# Side-chain swaps in a nanobody against NrdR

The target is the transcriptional repressor NrdR from Actinomycetota.

Target sequence: MRCPGCGSFDDKVVDSRQSEDGTSIRRRRSCLECQRRFTTFERLEEVPLMVVKRSGDREPFDRDKVVAGLMAATKSRPVSPEQLTDLVVSVEECARLEGSEISTEDVGRAVLEGLRDLDVVAAVRFASVYKEFDDLADFERELTELTQSSSSLTKATEPKRR

Starting nanobody, numbered sequentially along the chain: DVQLVESGGGLVQAGGSLRLSCAASGFAFSLYSMYWGRQAPGKGREWVSDISFSGGEKYYASSVKGRFTISRDNAKNTLYLQMNNLKPEDTALYYCVKKGFELRENGPDVWGQGTQVTVSS

Structure prediction before any mutation:
């Protein structure tokens, strides 16, 4: 590794420690030329996950943007930021199994489904700000139907469309 | 195009076990809830068990709870149903189902062709 002090590439590792969450390795190095100690980190390189809109436009998956949207939808609801983060991480992990690209519709459906399992009211609020949910004009009707037919956080005892 | 192909059905003695599989393609399987349905001869379709997209939430009909286990492998695009302690009343055509999106009613459930399970007494 290039020494930040003298630019030499000759160094030795004097200590290695895994981070608390296991996602990185911290290495303490000593330059063999100038004896300066410096720290480096190693972690897996993530392939960018691209979200594809209906228009064909692509943008990188932005975990913080999705979490921020969920936090707005869950304001005053019994849903913790940790639950929201875990949901978004789960969606991201599952989406990566589909490849390097995934549709915004599929991501949005997974987020809404997960949020509905946490809190039905929050799910409806999130749907109102999720613009890829194309029938926004029907939003008020869907809110009324969900509120009148909503059940506990468990799924309905019998699916209505089966 | 969505394709759901069930397998693992057959004839088994009462008290026996079977494991059903469903190979899924044509959609982002790992982002969709899935379920198993069944249809006994002369009866309507019955919901059996469903599983959330991540596999974190699993639900069972009271008639199968404790005997059946739903699972999924999102890396292999495969849904499973482990059926233990089978009874003659479990005899049915078993379907793998891609769950539609209830909020908009714009994506109806998609059903596979089914795999026959026959439990003899």
């Amino acid at each position: 590794m290039r020494c930040p002090g003298c630019g030499s590439f000759d160094d030795k590792v004097v200590d290695s420690r895994q981070s608390e969450d296991g996602t990185s390795i911290r290495r303490r190095r000593s330059c063999l030329e100038c004896q300066r100690r410096f720290t480096t980190f190693e972690r897996l390189e993530e392939v960018p996950l691209m979200v594809v809109k209906r228009s064909g436009d692509r943008e990188p998956f932005d975990r913080d943007k999705v979490v921020a949207g969920l936090m707005a939808a869950t304001k005053s609801r019994p849903v913790s930021p940790e639950q929201l983060t875990d949901l978004v991480v789960s969606v991201e992990e599952c989406a990566r199994l589909e490849g390097s690209e995934i549709s915004t519709e599929d991501v949005g459906r997974a987020v809404l489904e997960g949020l509905r399992d946490l809190d039905v009211v929050a799910a409806v609020r999130f749907a109102s700000v999720y613009k890829e949910f194309d029938d926004l004009a029907d939003f008020e009707r869907e809110l009324t139907e969900l509120t009148q037919s909503s059940s506990s956080l468990t799924k309905a005892t019998e699916p209505k469309r089966r | 195009d969505v394709q759901l192909v069930e397998s693992g059905g057959g004839l088994v003695q009462a008290g026996g076990s079977l494991r059903l599989s469903c190979a899924a393609s044509g959609f982002a399987f790992s982002l969709y809830s899935m379920y198993w349905g069944r249809q006994a001869p002369g009866k309507g379709r019955e919901w059996v068990s469903d599983i959330s997209f991540s596999g974190g939430e699993k639900y069972y009909a009271s008639s199968v709870k404790g005997r059946f286990t739903i699972s999924r492998d999102n890396a292999k695009n495969t849904l499973y149903l482990q059926m233990n302690n089978l009874k003659p009343e479990d005899t049915a055509l078993y379907y793998c189902v891609k769950k539609g999106f209830e909020l908009r009613e714009n994506g109806p459930d998609v059903w596979g062709q089914g795999t026959q399970v026959t439990v003899s007494s």

All structures and outcomes here are computed predictions that no measurement has verified.

## 1. Mutant R104H

Introduced into the starting design, the first incumbent, R104H produces no net change in predicted binding. The binder's Arg104, in CDR3, rests on the target's Phe133 but lies near the like charge of target Arg54. Histidine avoids that pairing and leans on target Tyr130 instead. Trading one aromatic partner for another appears to bring little, and the swap is not kept.

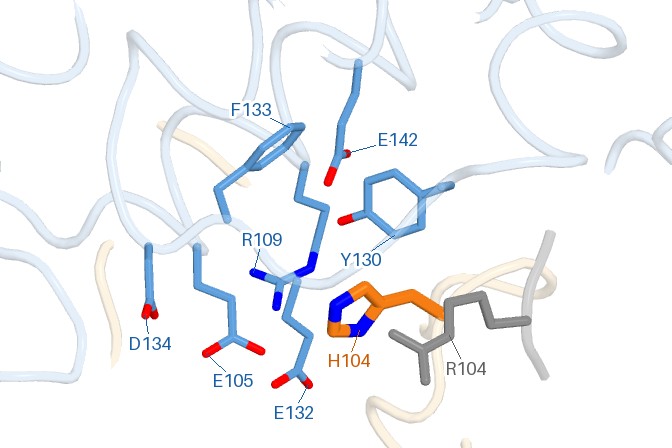
R104H near target Arg109, Tyr130 and Phe133, with the old side chain in gray, the new one in orange and target residues in blue. Dashes in these pictures mark polar contacts in a single prediction; the text counts only contacts that most of the models share.

## 2. Mutant E102Y

It would seem that E102Y leaves predicted affinity for the target far lower. In the incumbent, Glu102 of CDR3 forms a salt bridge with the target's Arg116. Tyrosine is bulkier and has no charge to offer the arginine, which may contribute. The mutant cannot be placed reliably on the target, so its contacts are unknown, and the incumbent stays.

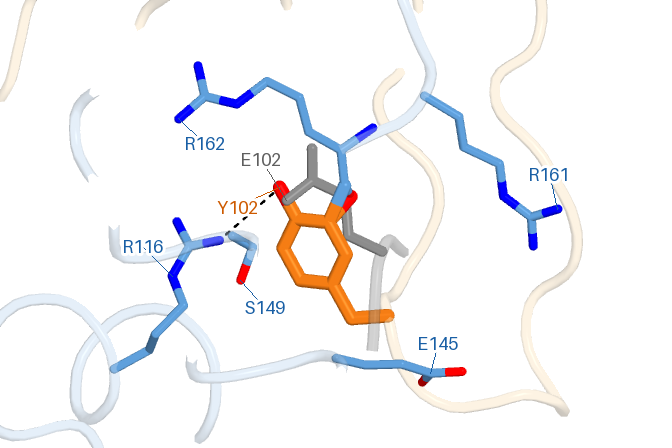
E102Y, with target Arg116, Arg161 and Arg162.

## 3. Mutant R104L

Under R104L, the modelled affinity of this binder moves upward. Position 104 leaves the target's Phe133 and Arg54, and the leucine settles against target Arg109, Leu112 and Tyr130. The binder shifts its pose: its Phe101 now reaches target Glu113 and its Leu103 reaches target Ala123, while framework Trp47 parts from target Pro159.

Histidine also removes the charge repulsion, without benefit, so the gain more likely comes from nonpolar packing and the reseating of CDR3. This mutant becomes the incumbent.

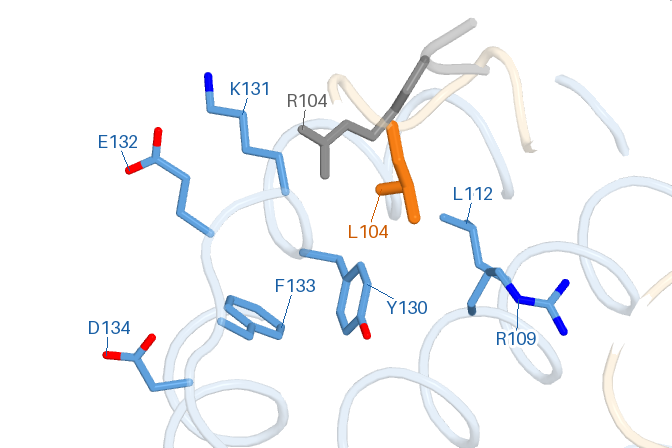
R104L, with target Arg109, Leu112, Tyr130 and Phe133.

## 4. Mutant E102S

Against the target, the E102S mutant is predicted to perform far worse than the incumbent. Serine is short and neutral, so it cannot reproduce the salt bridge from binder Glu102 to target Arg116, and no dependable bound arrangement emerges. Since a small residue fares as poorly as tyrosine, bulk alone is an unlikely explanation. Glu102 is retained.

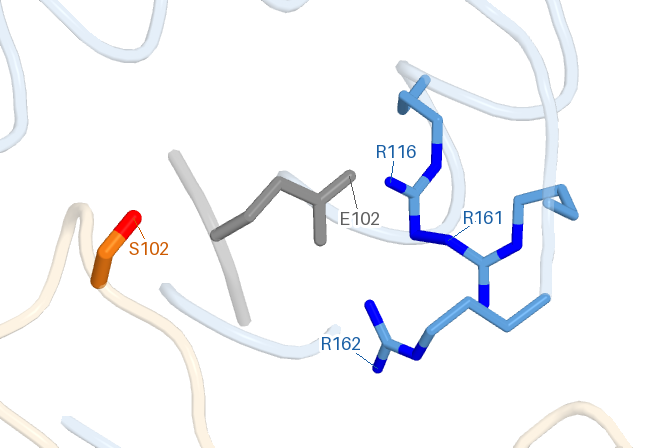
E102S laid onto the earlier design's pose, with target Arg116, Arg161 and Arg162.

## 5. Mutant L31F

For L31F, the computed effect on binding is strongly unfavorable. The binder's Leu31, in CDR1, nestles among target Cys94, Ala95, Ile102, Asp106 and Ala110, with a backbone hydrogen bond to target Arg109. With phenylalanine, the binder's position becomes uncertain. The ring is hydrophobic too, so this largely nonpolar pocket probably selects for size and shape as well. The swap is dropped.

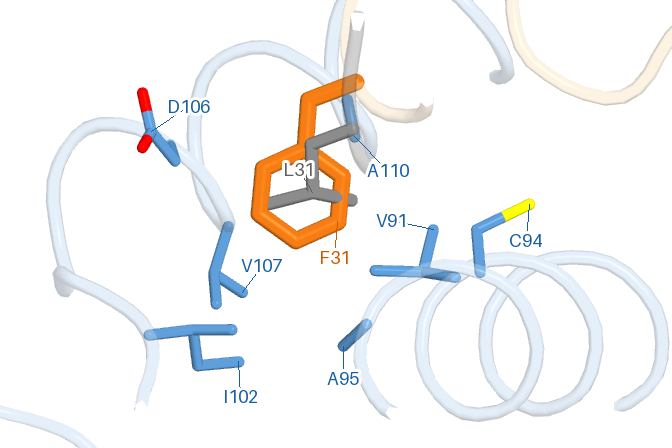
L31F, with target Cys94, Ala95, Ile102, Asp106 and Ala110.

## 6. Mutant F53I

The binder is changed by F53I, and what follows for predicted binding is severe impairment. Phe53 of CDR2 lies against Val91 and Cys94 on a target helix, whereas the isoleucine mutant finds no convincing fit. A shorter, beta-branched side chain presumably cannot cover this surface as a flat ring does. The incumbent keeps Phe53.

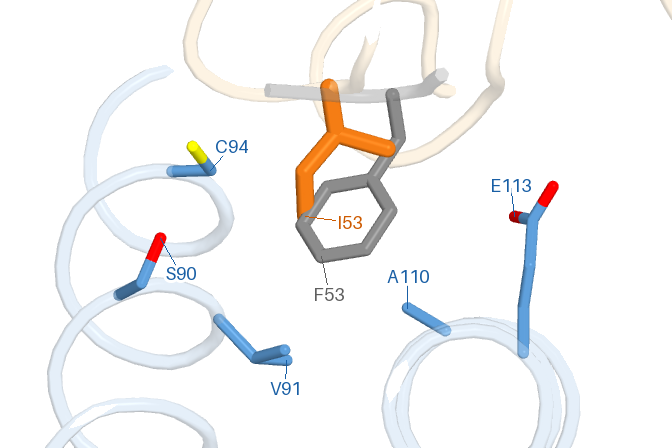
F53I, with target Ser90, Val91, Cys94 and Ala110.

## 7. Mutant N106S

Introduced into the incumbent, N106S produces essentially no change in expected binding. Neither asparagine nor serine at this CDR3 position holds a lasting contact with the target in this comparison, which fits a neutral exchange of small polar residues. Elsewhere, binder Trp47 comes to rest on target Arg161 without evident benefit. The swap is not carried forward.

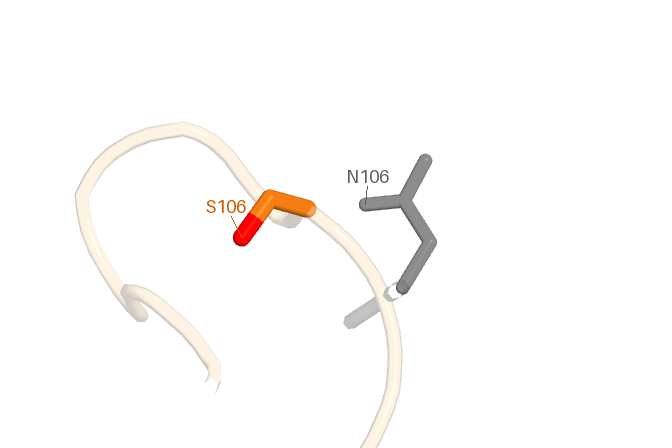
N106S, with no target residue close enough to be drawn.

## 8. Mutant F53Y

F53Y would seem to leave modelled affinity lower. Tyrosine keeps the ring's contacts with target Val91 and Cys94 and adds a hydrogen bond to target Ser90, while binder Ser30 loses touch with target Leu97. One reading is that fitting a hydroxyl into a mostly nonpolar site costs more than the new bond returns. The incumbent stands.

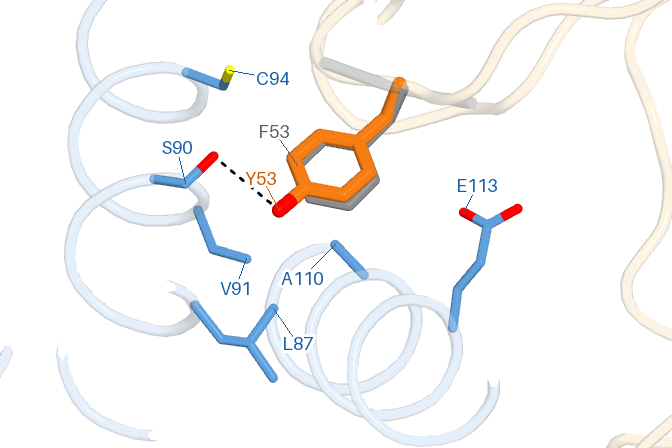
F53Y, with target Leu87, Ser90, Val91 and Cys94.

## 9. Mutant E57K/E102A

Under E57K/E102A, predicted affinity hardly moves. Position 57, in CDR2, only grazes the target's Asp117 as either glutamate or lysine. Binder Ala102 gives up the salt bridge to target Arg116 and finds no regular partner.

The contacts do not explain why this is tolerated when serine and tyrosine at 102 are so costly. Lysine near an acidic residue might offset the loss, or alanine might suit the loop better, but the paired swaps cannot separate these ideas. The salt bridge is at least not always essential. Neither swap is kept from this mutant.

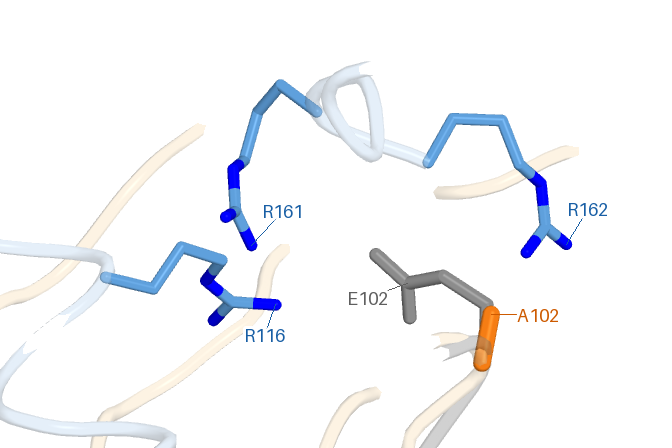
E102A, with target Arg116, Arg161 and Arg162.

## 10. Mutant S54N

Against the target, the S54N mutant is computed to perform better than the incumbent. Ser54 of CDR2 only brushes target Ser90 and Cys94, while the longer asparagine makes a hydrogen bond to Ser90. Binder Ser30 loses its contact with target Leu97.

F53Y gains a bond to the same serine and loses the same leucine contact, yet fares worse. The likely difference is that Asn54 supplies the polar group while leaving the nonpolar Phe53 intact. S54N joins R104L in the new incumbent.

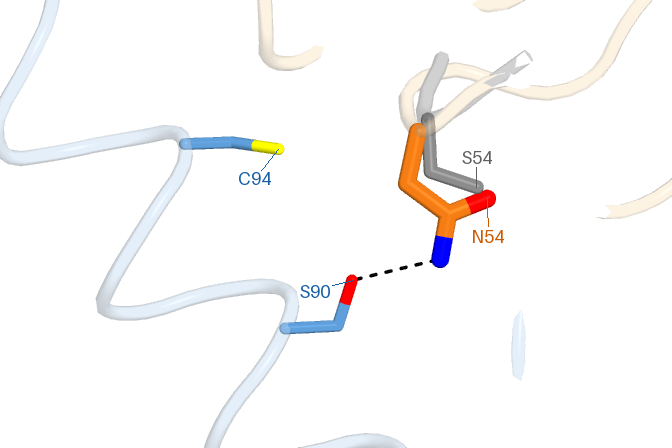
S54N, with target Ser90 and Cys94.

## 11. Mutant L31Q

The predicted effect of L31Q on binding is highly unfavorable. The incumbent's Leu31 fills the pocket lined by target Cys94, Ala95, Ile102, Asp106, Val107 and Ala110, and the glutamine mutant yields no trustworthy complex. Burying a polar amide there is probably costly. Together with L31F, this suggests that the pocket needs both the shape and the hydrophobicity of leucine, which stays.

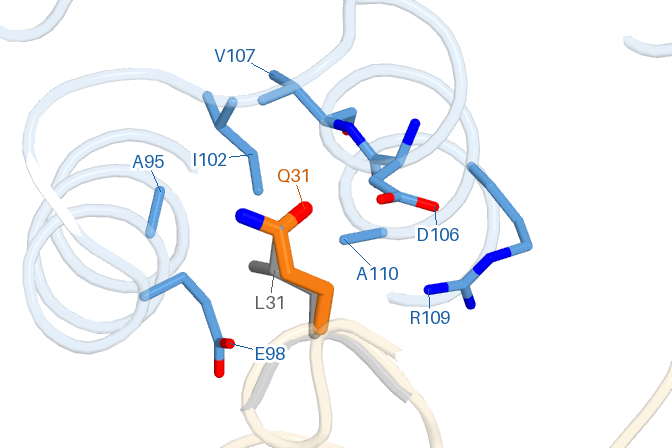
L31Q laid onto the earlier design's pose, with target Ala95, Ile102, Val107 and Ala110.

## 12. Mutant S33R/E57K

The binder is changed by S33R/E57K, and what follows is a predicted enhancement of binding. Ser33 of CDR1 hydrogen-bonds to the target's Glu113. Arg33 holds that residue through a backbone hydrogen bond and adds a salt bridge to target Asp117, although it also approaches the positive charge of target Arg161. Binder Lys57 lies against Asp117, which Glu57 scarcely reaches. Elsewhere, binder Lys99 gains a backbone hydrogen bond to target Arg109 and is no longer close to the like charge of target Arg116.

Both swaps make the binder more positive opposite an acidic stretch of helix, a plausible source of the gain. Neither is tested alone, so the credit belongs to the pair, and both enter the incumbent.

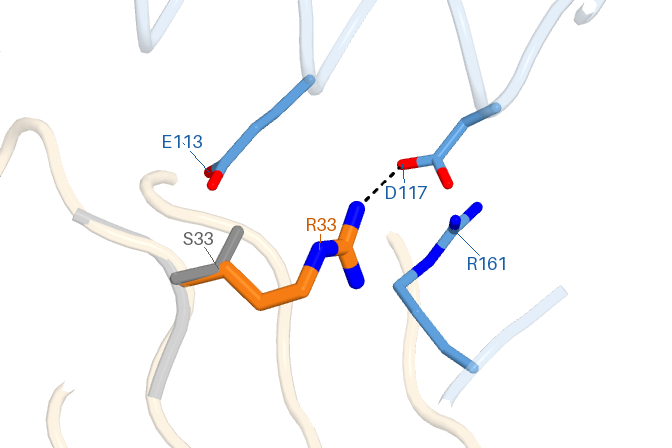
S33R, with the old binder laid onto the new pose beside target Glu113, Asp117 and Arg161.

## 13. Mutant F27Y/F53Y

Introduced into the incumbent, F27Y/F53Y produces a loss in modelled binding. Position 27 of CDR1 stays at the fringe of target Glu98 with either ring. Binder Tyr53 again hydrogen-bonds to target Ser90, but lacks the contact that Phe53 now makes with target Leu87. Binder Leu104 also separates from target Lys131. The result agrees with F53Y alone, although the share due to F27Y is unknown. Both swaps are set aside.

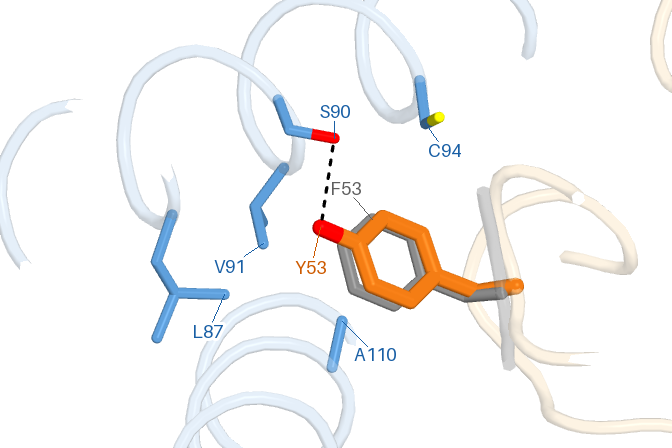
F53Y, with target Leu87, Ser90, Val91, Cys94 and Ala110.

## 14. Mutant K99L/L104D

It would seem that K99L/L104D leaves expected affinity lower. In CDR3, Leu99 lacks the backbone hydrogen bond that Lys99 makes to target Arg109, and Asp104 abandons the leucine's packing against target Arg109, Leu112 and Lys131. Neither new residue engages the target steadily. Binder Phe101 and Leu103 also slip from target Arg116 and Ala123, respectively.

Aspartate forms no salt bridge despite the basic residues nearby, which suggests that this patch mainly offers nonpolar surface. The loss cannot be assigned to either swap alone, and neither is kept.

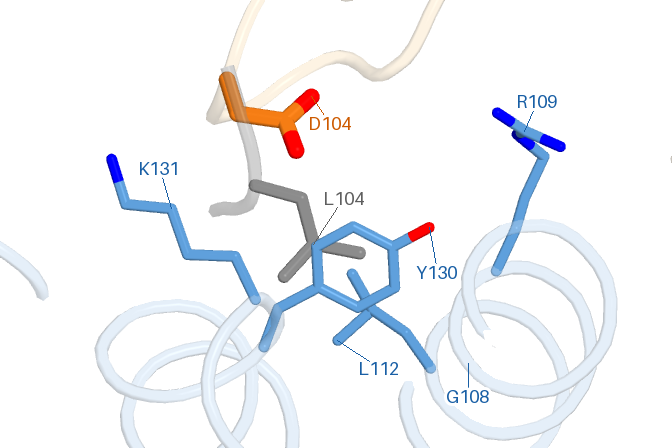
L104D, with target Arg109, Leu112, Tyr130 and Lys131.

## 15. Mutant F53W

Under F53W, computed affinity moves sharply downward. Tryptophan retains contact with target Leu87, Val91 and Cys94, leaves Ser90, and extends to Ala110 and Glu113. Binder Arg33 exchanges its backbone hydrogen bond to Glu113 for packing and a salt bridge, and binder Lys99 loses its backbone bond to target Arg109. The larger ring may disturb the seating of neighboring loops enough to outweigh its added contacts. The incumbent is unchanged.

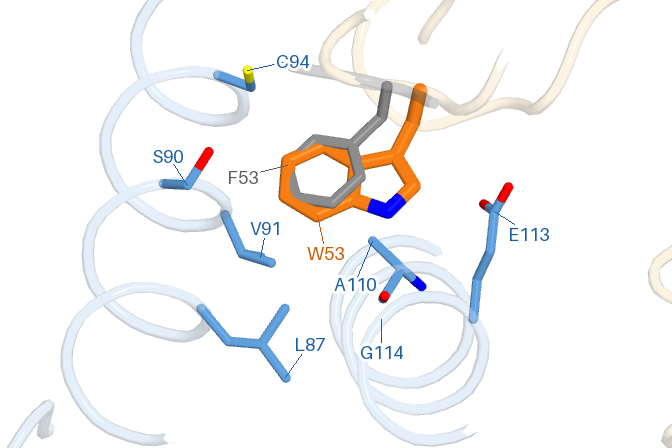
F53W, with target Leu87, Val91, Cys94, Ala110 and Glu113.

## 16. Mutant A28Y

Against the target, the A28Y mutant is predicted to do much worse than the incumbent. Ala28 of CDR1 sits against target Glu98 and Asp106, and tyrosine keeps both while reaching target Ile102. Binder Tyr32 gains a hydrogen bond to target Arg109 as binder Lys99 loses its own. Crowding of CDR1 is possible, but these modest changes do not explain so large a drop. Ala28 stays.

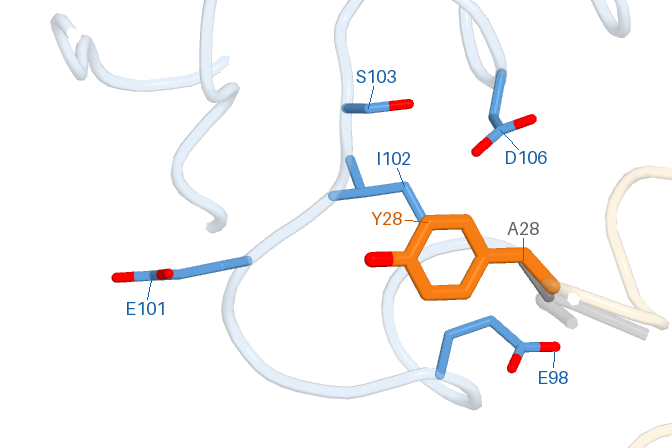
A28Y, with target Glu98, Ile102 and Asp106.

## The best design and what the target favors

The best design overall is mutant 12, which carries S33R/S54N/E57K/R104L. It is predicted to bind far better than the starting nanobody, and its interface is modelled with confidence.

Final sequence: DVQLVESGGGLVQAGGSLRLSCAASGFAFSLYRMYWGRQAPGKGREWVSDISFNGGKKYYASSVKGRFTISRDNAKNTLYLQMNNLKPEDTALYYCVKKGFELLENGPDVWGQGTQVTVSS

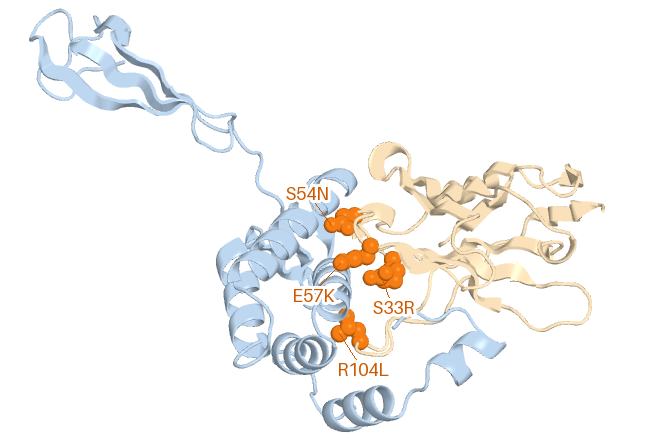
The whole final complex, with the target in pale blue, the binder in pale orange and the side chains that differ from the start as orange spheres.

The predictions favor closely fitted hydrophobic residues at the center of the interface: leucine at binder position 31 in the pocket around target Ala95, Ile102 and Ala110, and phenylalanine at 53 against target Leu87, Val91 and Cys94. In CDR3 they favor leucine at 104, which shares target Arg109 and Leu112 with binder Phe101, while binder Leu103 covers target Ala123 and Val124.

Around this core, they favor matched polar partners. Binder Asn54 bonds to target Ser90, the binder's Arg33 and Lys57 together face target Asp117, and binder Glu102 is the safest choice opposite target Arg116. In CDR1, a small Ala28 accompanies hydrogen bonds from Phe29 and Ser30 to target Glu98 and from Tyr32 to target Asp106, although no swap tests those bonding residues.

The predictions argue against an aromatic or polar residue at binder position 31, a branched, hydroxylated or larger one at 53, and bulk at 28. They also disfavor serine or tyrosine at 102, and probably charge at 104. Added contacts appear to help only when the existing nonpolar fit is preserved.